The target is a PhnB-like domain-containing protein from Alcanivorax.

Target sequence: MSEVRLNPYLNFPGNCRDAFDFYAGVLQAEISFLITMGESPMANEVPAESHHHICHVCLEGEGIVLMGSDCPPETYEKPQGTIINVQAETTERAEAIFAALSDGGEIRMPMEETFWAKRFGMCIDRFGVPWMLNCDKPMP

Starting antibody Fv, numbered sequentially along each chain: VH: QVQLVQSGAEVKKPGASVKVSCKAFGYTFTKYRMHWVRQAPGQGLEWVGWIFPNTGRIRYAQKFQGRVTMTRDTSISTAYMELSRLRSDDTAVYYCARRNIETGTLDGSWGQGTMVTVSS VL: DIQMTQSPSSVSASVGDRVTIACQASQYVEFALNWYQQRPGKAPQLLIYKIVPLHSGVPSRFSGSGSGTDFTLTINSLQPEDFATYYCQQYKYLRYTFGGGTKLEIK

Here is the predicted structure of the unmutated complex.
Amino acid sequence: MSEVRLNPYLNFPGNCRDAFDFYAGVLQAEISFLITMGESPMANEVPAESHHHICHVCLEGEGIVLMGSDCPPETYEKPQGTIINVQAETTERAEAIFAALSDGGEIRMPMEETFWAKRFGMCIDRFGVPWMLNCDKPMP
Amino acid sequence: QVQLVQSGAEVKKPGASVKVSCKAFGYTFTKYRMHWVRQAPGQGLEWVGWIFPNTGRIRYAQKFQGRVTMTRDTSISTAYMELSRLRSDDTAVYYCARRNIETGTLDGSWGQGTMVTVSS
Amino acid sequence: DIQMTQSPSSVSASVGDRVTIACQASQYVEFALNWYQQRPGKAPQLLIYKIVPLHSGVPSRFSGSGSGTDFTLTINSLQPEDFATYYCQQYKYLRYTFGGGTKLEIK
Repeated sequence: MSEVRLNPYLNFPGNCRDAFDFYAGVLQAEISFLITMGESPMANEVPAESHHHICHVCLEGEGIVLMGSDCPPETYEKPQGTIINVQAETTERAEAIFAALSDGGEIRMPMEETFWAKRFGMCIDRFGVPWMLNCDKPMP
Repeated sequence: QVQLVQSGAEVKKPGASVKVSCKAFGYTFTKYRMHWVRQAPGQGLEWVGWIFPNTGRIRYAQKFQGRVTMTRDTSISTAYMELSRLRSDDTAVYYCARRNIETGTLDGSWGQGTMVTVSS
Repeated sequence: DIQMTQSPSSVSASVGDRVTIACQASQYVEFALNWYQQRPGKAPQLLIYKIVPLHSGVPSRFSGSGSGTDFTLTINSLQPEDFATYYCQQYKYLRYTFGGGTKLEIK
């Protein structure tokens, strides 16, 4: 394994489980670890109605690691100025992922060819998370 | 409601290969990873690996790398494990088990087991 | 792969006794630690997941504890049906390994 890895960590206002179930399907990945507030040491520090909220979740797939948690809704801030980039090997895969992520969300840039990519698109998903899809042109 | 039904017992000679099947019922086969775990007579449990039926992606325990092949046929909801270059210490009951995403466990959804005996 | 070391390999105890089984991981596994019970001739049954929570239907005399690399299964007031083999299991990085097992025998 590499000594250092970088991956996104996403916060949600109580719907992290729904978001990660959605991402697992879209990215053909699996939740490798999930722990709720009620299953964790945090159980005594949160109200009983919050025990089903996600303390930590990890989604893993081929070349994919994505993490997240729920935070109190009053402290939640919608992601701003940060976009998760997904690199896809084929245009067909890029189009499929983009269609799924943007369903129920907002398309910011439709999937099209650009000077750097065979396909590129940007969307905000139904959970408010911003994404971009790249199917890059070959590098020299 | 979830049920995993495995193929019957096999007797093999050293150096041969064996292919064990595991047919799934009562759930969406492609949605959950299928694990293979073995247990030699009188010994502990040993994880062999998993396959993700949707994509065919696999992950094997280091001990079996190069000798095991896991495949599936999504049209008949069946997973397969093939072990090659068999040795006498491969004699074991081989189980398939579905992963529970919520708990991270191989909870109550185990196959009945397939005895594979390797003897000369 | 992460190695799981269980101790002891076997324990003799009487009905009503308190038994403690230890499990050590070769690397940090955080909360990705489960316990299974296996009766002779049967597939393993889930007992405890994520270190502490009991699987549905598991009696409260079973408890799990520990953190990081060192974990414990405790059975308070043993019952006749508790005489079985117990395994710890980790699943960090979607790579599963089991401990060697602890056989609990009636004295």

All structures and effects on binding described here are computational predictions, not measurements.

Heavy-chain p.Asn54Ser + p.Arg99Leu, applied to the starting design, yields a looser predicted binder. The start therefore remains the reference, the best design so far, on which each variant is built. Asn54 only grazes target Gln28, but Arg99 forms a salt bridge with target Glu30 and hydrogen bonds to the backbone of Ile31 and Ser32. A leucine side chain can do neither, which makes it the likelier culprit. The variant has no reliable placement on the target, so this is an inference from the old contacts.

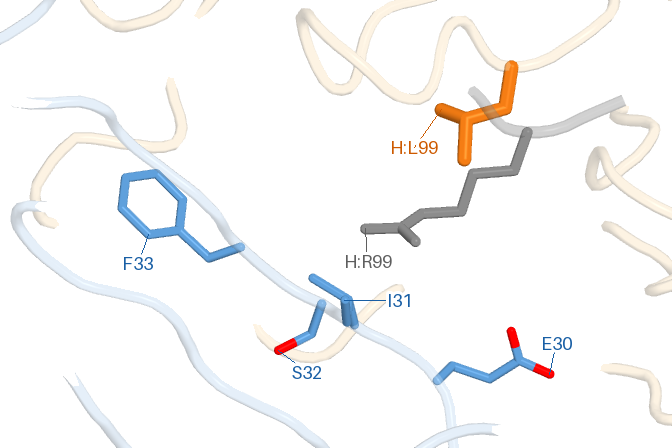
Heavy-chain p.Arg99Leu beside target Glu30, Ile31, Ser32 and Phe33, with the old side chain gray, the new one orange and target residues blue. In every panel, a dashed line is a polar contact in that particular model; only those that persist from model to model count as bonds in the text.

Under heavy-chain p.Arg57Tyr + light-chain p.Leu94Trp, interaction with the target is predicted to be disfavoured. In the reference, Arg57 rests against target Glu62 and Leu94 against target Ser32. The new contacts are uncertain, but tyrosine removes a positive charge beside an acidic loop, and tryptophan may be too bulky for leucine's place. Neither is kept.

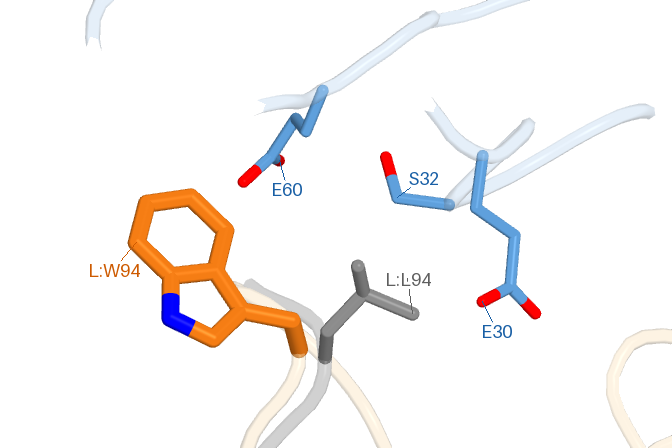
Light-chain p.Leu94Trp, overlaid on the reference pose, with target Glu30, Ser32 and Glu60.

Heavy-chain p.Asn100Asp + light-chain p.Ile51Met is worth a look, because it impairs predicted binding although neither original residue has a steady contact with the target. The variant cannot be placed with confidence and is dropped. The contacts do not explain this result.

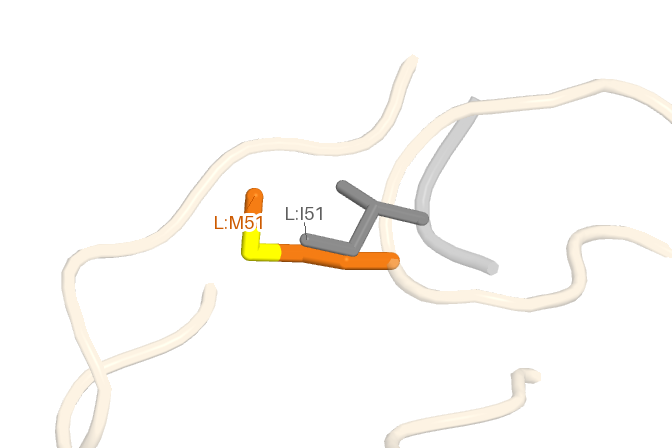
Light-chain p.Ile51Met, with no target residue near enough to draw.

The expectation is that heavy-chain p.Ile101Tyr + light-chain p.Ala32Leu weakens binding, so the reference stands. Ile101 lies against target Ile31, and Ala32 against target Phe33, both hydrophobic contacts with one strand. Each replacement is larger, and no dependable pose emerges. One or both sites may lack room for the extra volume.

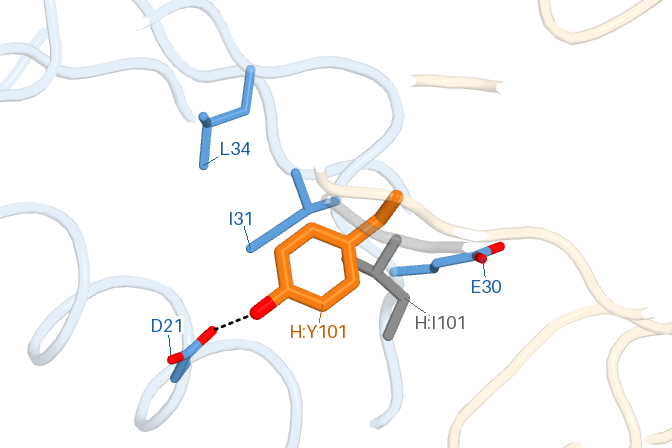
Heavy-chain p.Ile101Tyr with target Asp21, Glu30, Ile31 and Leu34.

Taken as a whole, the heavy-chain p.Arg33Leu + p.Arg57Lys variant is predicted to bind about as tightly as the reference, and is not carried forward. Leu33 gives up the arginine's salt bridge to target Glu30 but still leans on that residue. Lys57 only brushes target Gly61 and Glu62, where arginine packed against Glu62. The salt bridge from position 33 thus appears dispensable.

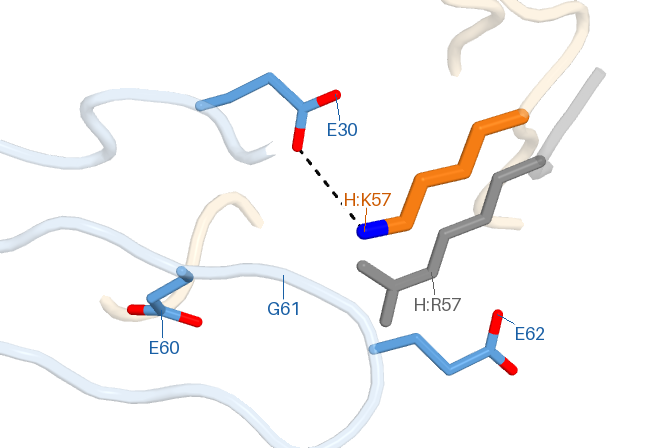
Heavy-chain p.Arg57Lys with target Glu30, Glu60, Gly61 and Glu62.

Heavy-chain p.Ile101Arg + light-chain p.Lys50Asn yields a looser binder in the prediction and is set aside. Lys50 forms a salt bridge with Glu39 in a target helix and a hydrogen bond to the backbone of target Leu34. Asparagine is neutral and probably too short to do the same work, while Arg101 brings a charge to the nonpolar contact with target Ile31. With no trustworthy pose, either could be responsible.

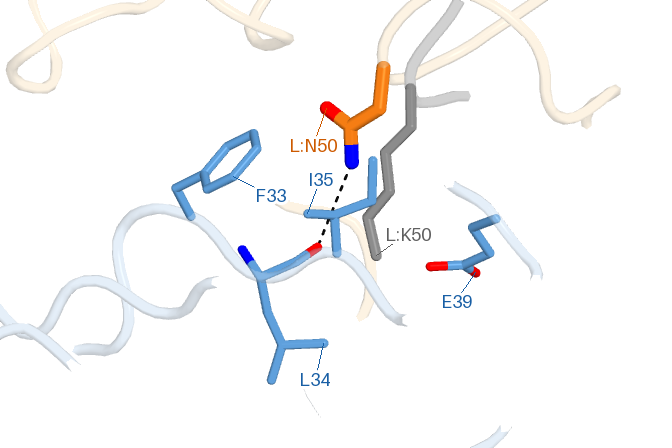
Light-chain p.Lys50Asn with target Phe33, Leu34, Ile35 and Glu39.

Under heavy-chain p.Phe52Ser + p.Arg59Glu, the modelled interaction is disfavoured, and the reference holds. These CDR-H2 residues only skim the target, Phe52 at Gln28 and Arg59 at Glu60. The variant's position is unresolved, but reversing a charge near target Glu60 could cause repulsion, and losing the ring could leave the loop less supported.

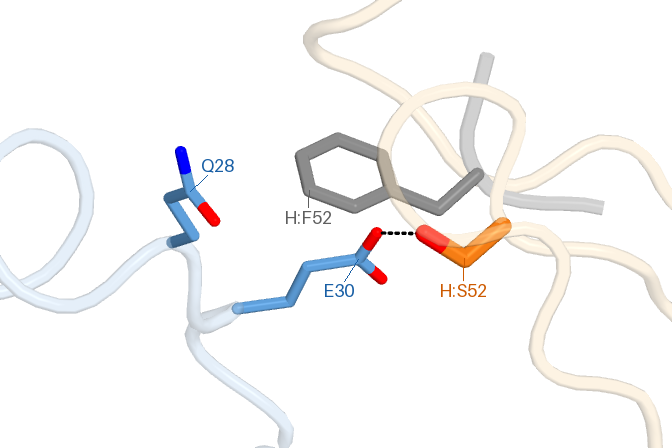
Heavy-chain p.Phe52Ser with target Gln28 and Glu30.

Heavy-chain p.Asn54His + p.Glu102Gln deserves attention because it impairs computed binding. Glu102 forms a salt bridge with target Arg17 but also lies near the like charge of target Glu39. Glutamine would remove both attraction and repulsion, so the bridge may matter more than the clash. However, histidine also alters a light contact with target Gln28, and there is no reliable pose to inspect. Both mutations are dropped.

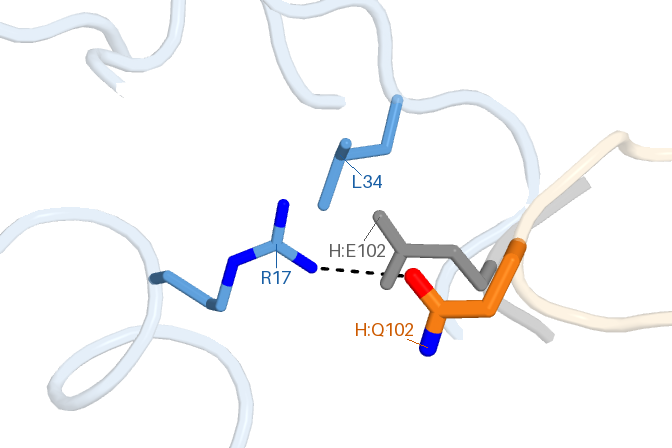
Heavy-chain p.Glu102Gln with target Arg17 and Leu34.

The prediction is that heavy-chain p.Thr55Tyr + p.Arg57Lys weakens binding, leaving the reference unchanged. Thr55 just reaches target Gln28 and Arg57 lies against target Glu62, but their replacements cannot be located confidently. Since Lys57 is tolerated alongside heavy-chain Leu33, suspicion falls on the bulky tyrosine, although Leu33 could be masking a cost of lysine in that pairing.

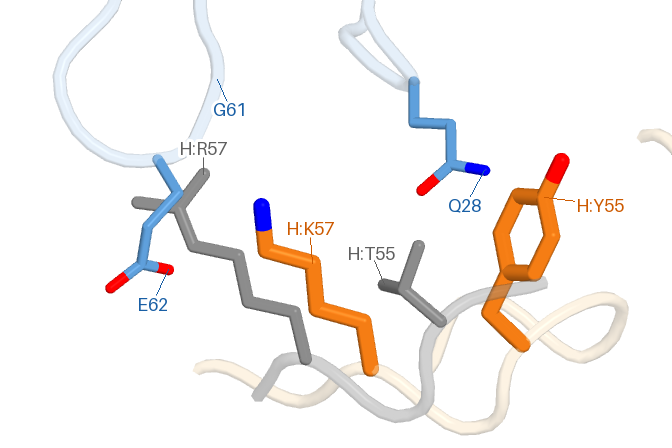
Heavy-chain p.Thr55Tyr + p.Arg57Lys with target Gln28, Gly61 and Glu62.

Taken together, heavy-chain p.Arg33Leu + light-chain p.Tyr93Gly is expected to bind more tightly, and becomes the reference. Leu33 again packs against target Glu30 without a salt bridge, while Gly93, like the tyrosine, hardly meets target Glu60. Nearby charges change partners: heavy-chain Arg57 gains a salt bridge to Glu30 and heavy-chain Arg99 loses its own. Fewer arginines crowding one carboxylate may be favourable. The earlier neutral result with Leu33 could then reflect the absence of Arg57, though glycine may also help by freeing CDR-L3.

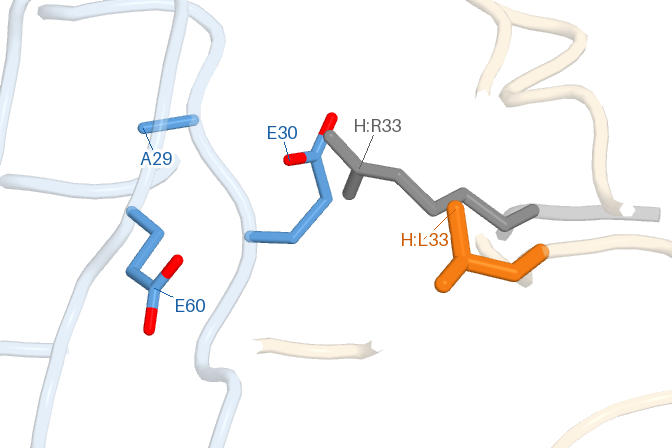
Heavy-chain p.Arg33Leu with target Ala29, Glu30 and Glu60.

Heavy-chain p.Phe52Ile + light-chain p.Phe31Pro, applied to this new reference, yields a far looser predicted binder and is discarded. In the reference, Phe52 now rests on target Glu30, and Phe31 covers a hydrophobic patch of target Phe33, Ile35 and Pro41. No convincing pose is found for the variant. Proline probably uncovers the patch and may distort CDR-L1, while the branched isoleucine could add to the loss.

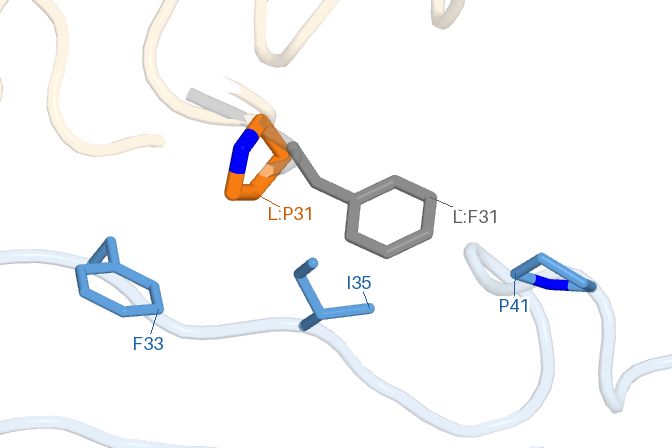
Light-chain p.Phe31Pro with target Phe33, Ile35 and Pro41.

Under heavy-chain p.Arg57Tyr + p.Arg99Thr, interaction is predicted to be strongly disfavoured, so both arginines stay. Arg57 supplies the salt bridge to target Glu30 and lies along Gly61 and Glu62, while Arg99 hydrogen bonds to the target backbone at Ile31 and Ser32. The new geometry is uncertain, but neither replacement offers arginine's charge or its spread of hydrogen-bond donors, so both anchors are plausibly lost.

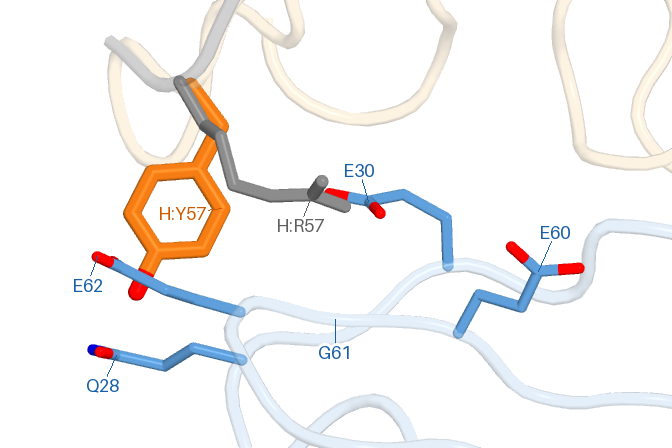
Heavy-chain p.Arg57Tyr, overlaid on the reference pose, with target Gln28, Glu30, Glu60, Gly61 and Glu62.

Light-chain p.Phe31Ile + p.Tyr49Asp is instructive because it greatly impairs predicted binding, and it is not kept. Isoleucine is hydrophobic but may not span target Phe33, Ile35 and Pro41 as the ring does. Framework residue Tyr49 grazes target Glu39, so aspartate there could set two negative charges side by side. The variant has no settled pose, and the two effects cannot be separated.

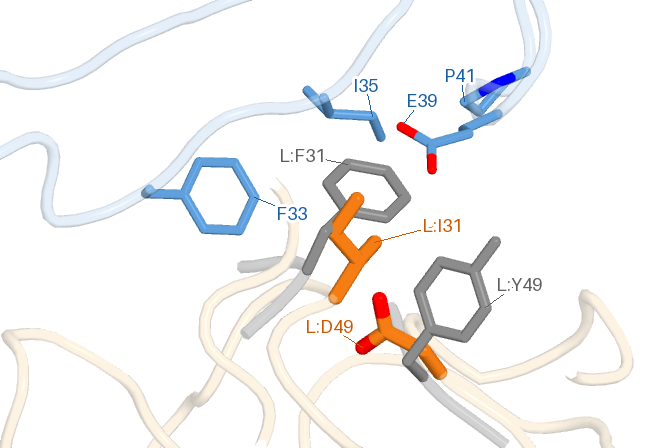
Light-chain p.Phe31Ile + p.Tyr49Asp with target Phe33, Ile35, Glu39 and Pro41.

The expectation is that heavy-chain p.Phe52Asn + light-chain p.Glu30Phe greatly strengthens binding, and this variant becomes the reference. Asn52 replaces ring packing with a hydrogen bond to target Glu30, a natural match for a carboxylate. The light chain's own Glu30 has no steady contact, whereas phenylalanine there reaches target Phe33 and His56. In addition, heavy-chain Trp50 settles against target Glu30 and heavy-chain Arg57 gains a salt bridge to target Glu62. Either mutation, or both, could account for the gain.

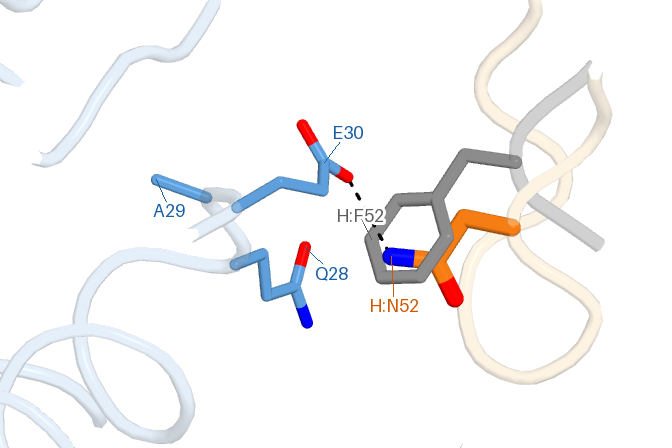
Heavy-chain p.Phe52Asn with target Gln28, Ala29 and Glu30.

Taken as a pair, heavy-chain p.Glu102Asp + light-chain p.Phe30Met is computed to bind about as tightly as the reference, which stays. Asp102, though shorter, keeps the salt bridge to target Arg17. Met30 loses the ring's contacts with target Phe33 and His56 at no evident net cost. This hints that the preceding gain owes more to heavy-chain Asn52, or to removing the light-chain glutamate, than to aromatic packing, unless Asp102 is compensating.

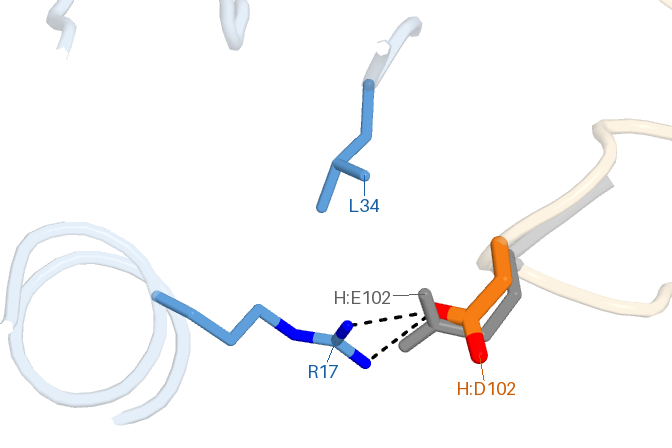
Heavy-chain p.Glu102Asp with target Arg17 and Leu34.

Heavy-chain p.Thr105Ala + light-chain p.Pro53Leu, applied to the reference, yields a tighter predicted binder, and both mutations are kept. Pro53 scarcely reaches target Glu39, while the longer leucine packs against it, perhaps along the nonpolar stem of the glutamate. Light-chain Phe30 meanwhile loses its contact with target His56. Position 105 has no steady target contact before or after, so leucine is the likelier contributor, though alanine could act indirectly.

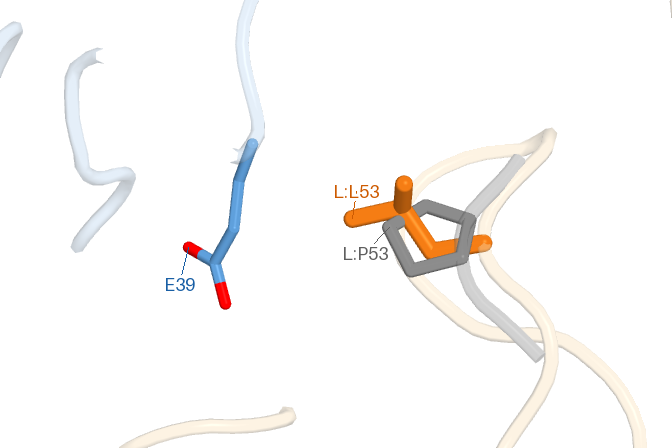
Light-chain p.Pro53Leu with target Glu39.

This last variant is the best overall, with a confidently modelled interface and far better predicted binding than the start. It carries heavy-chain p.Arg33Leu + p.Phe52Asn + p.Thr105Ala and light-chain p.Glu30Phe + p.Pro53Leu + p.Tyr93Gly.

Final sequence: VH: QVQLVQSGAEVKKPGASVKVSCKAFGYTFTKYLMHWVRQAPGQGLEWVGWINPNTGRIRYAQKFQGRVTMTRDTSISTAYMELSRLRSDDTAVYYCARRNIETGALDGSWGQGTMVTVSS VL: DIQMTQSPSSVSASVGDRVTIACQASQYVFFALNWYQQRPGKAPQLLIYKIVLLHSGVPSRFSGSGSGTDFTLTINSLQPEDFATYYCQQYKGLRYTFGGGTKLEIK

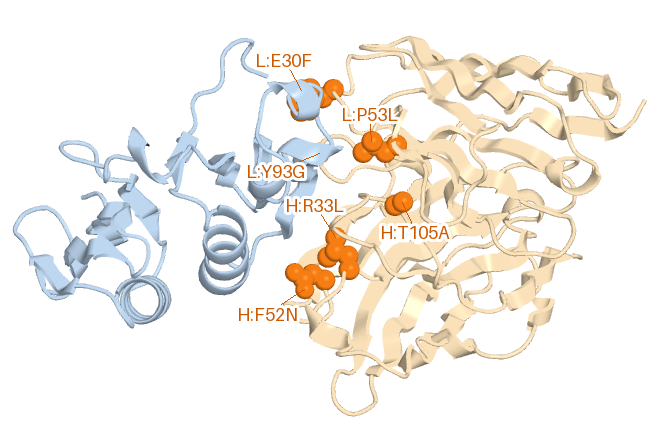
The whole final complex, with the target pale blue, the binder pale orange and side chains that differ from the start as orange spheres.

The predictions favour a binder that follows the target strand from Glu30 to Ile35 and matches its changing chemistry. Around target Glu30, they favour a mixed set of heavy-chain partners: a salt bridge from Arg57, a neutral hydrogen-bond donor at 52, and packing from Leu33 and Trp50. Heavy-chain Arg99 holds the strand's backbone, Ile101 gives target Ile31 a modestly sized hydrophobic partner, and an acid at 102, either glutamate or aspartate, meets target Arg17.

On the light chain, they favour an aromatic ring at 31 over target Phe33, Ile35 and Pro41. Light-chain Ala32, Tyr91 and the more replaceable Phe30 also surround target Phe33, and Leu94 lies against target Glu30 and Ser32. Target Glu39 is best served by a positive charge from light-chain Lys50 and nonpolar packing from Leu53.

Because every mutation is tested in a pair, the cautions are inferences. The predictions argue against removing heavy-chain Arg57 or Arg99, or light-chain Phe31 or Lys50, and against neutralising heavy-chain 102. They also discourage new acids beside target Glu39 or Glu60, and extra bulk at heavy-chain 55 and 101 or light-chain 32 and 94.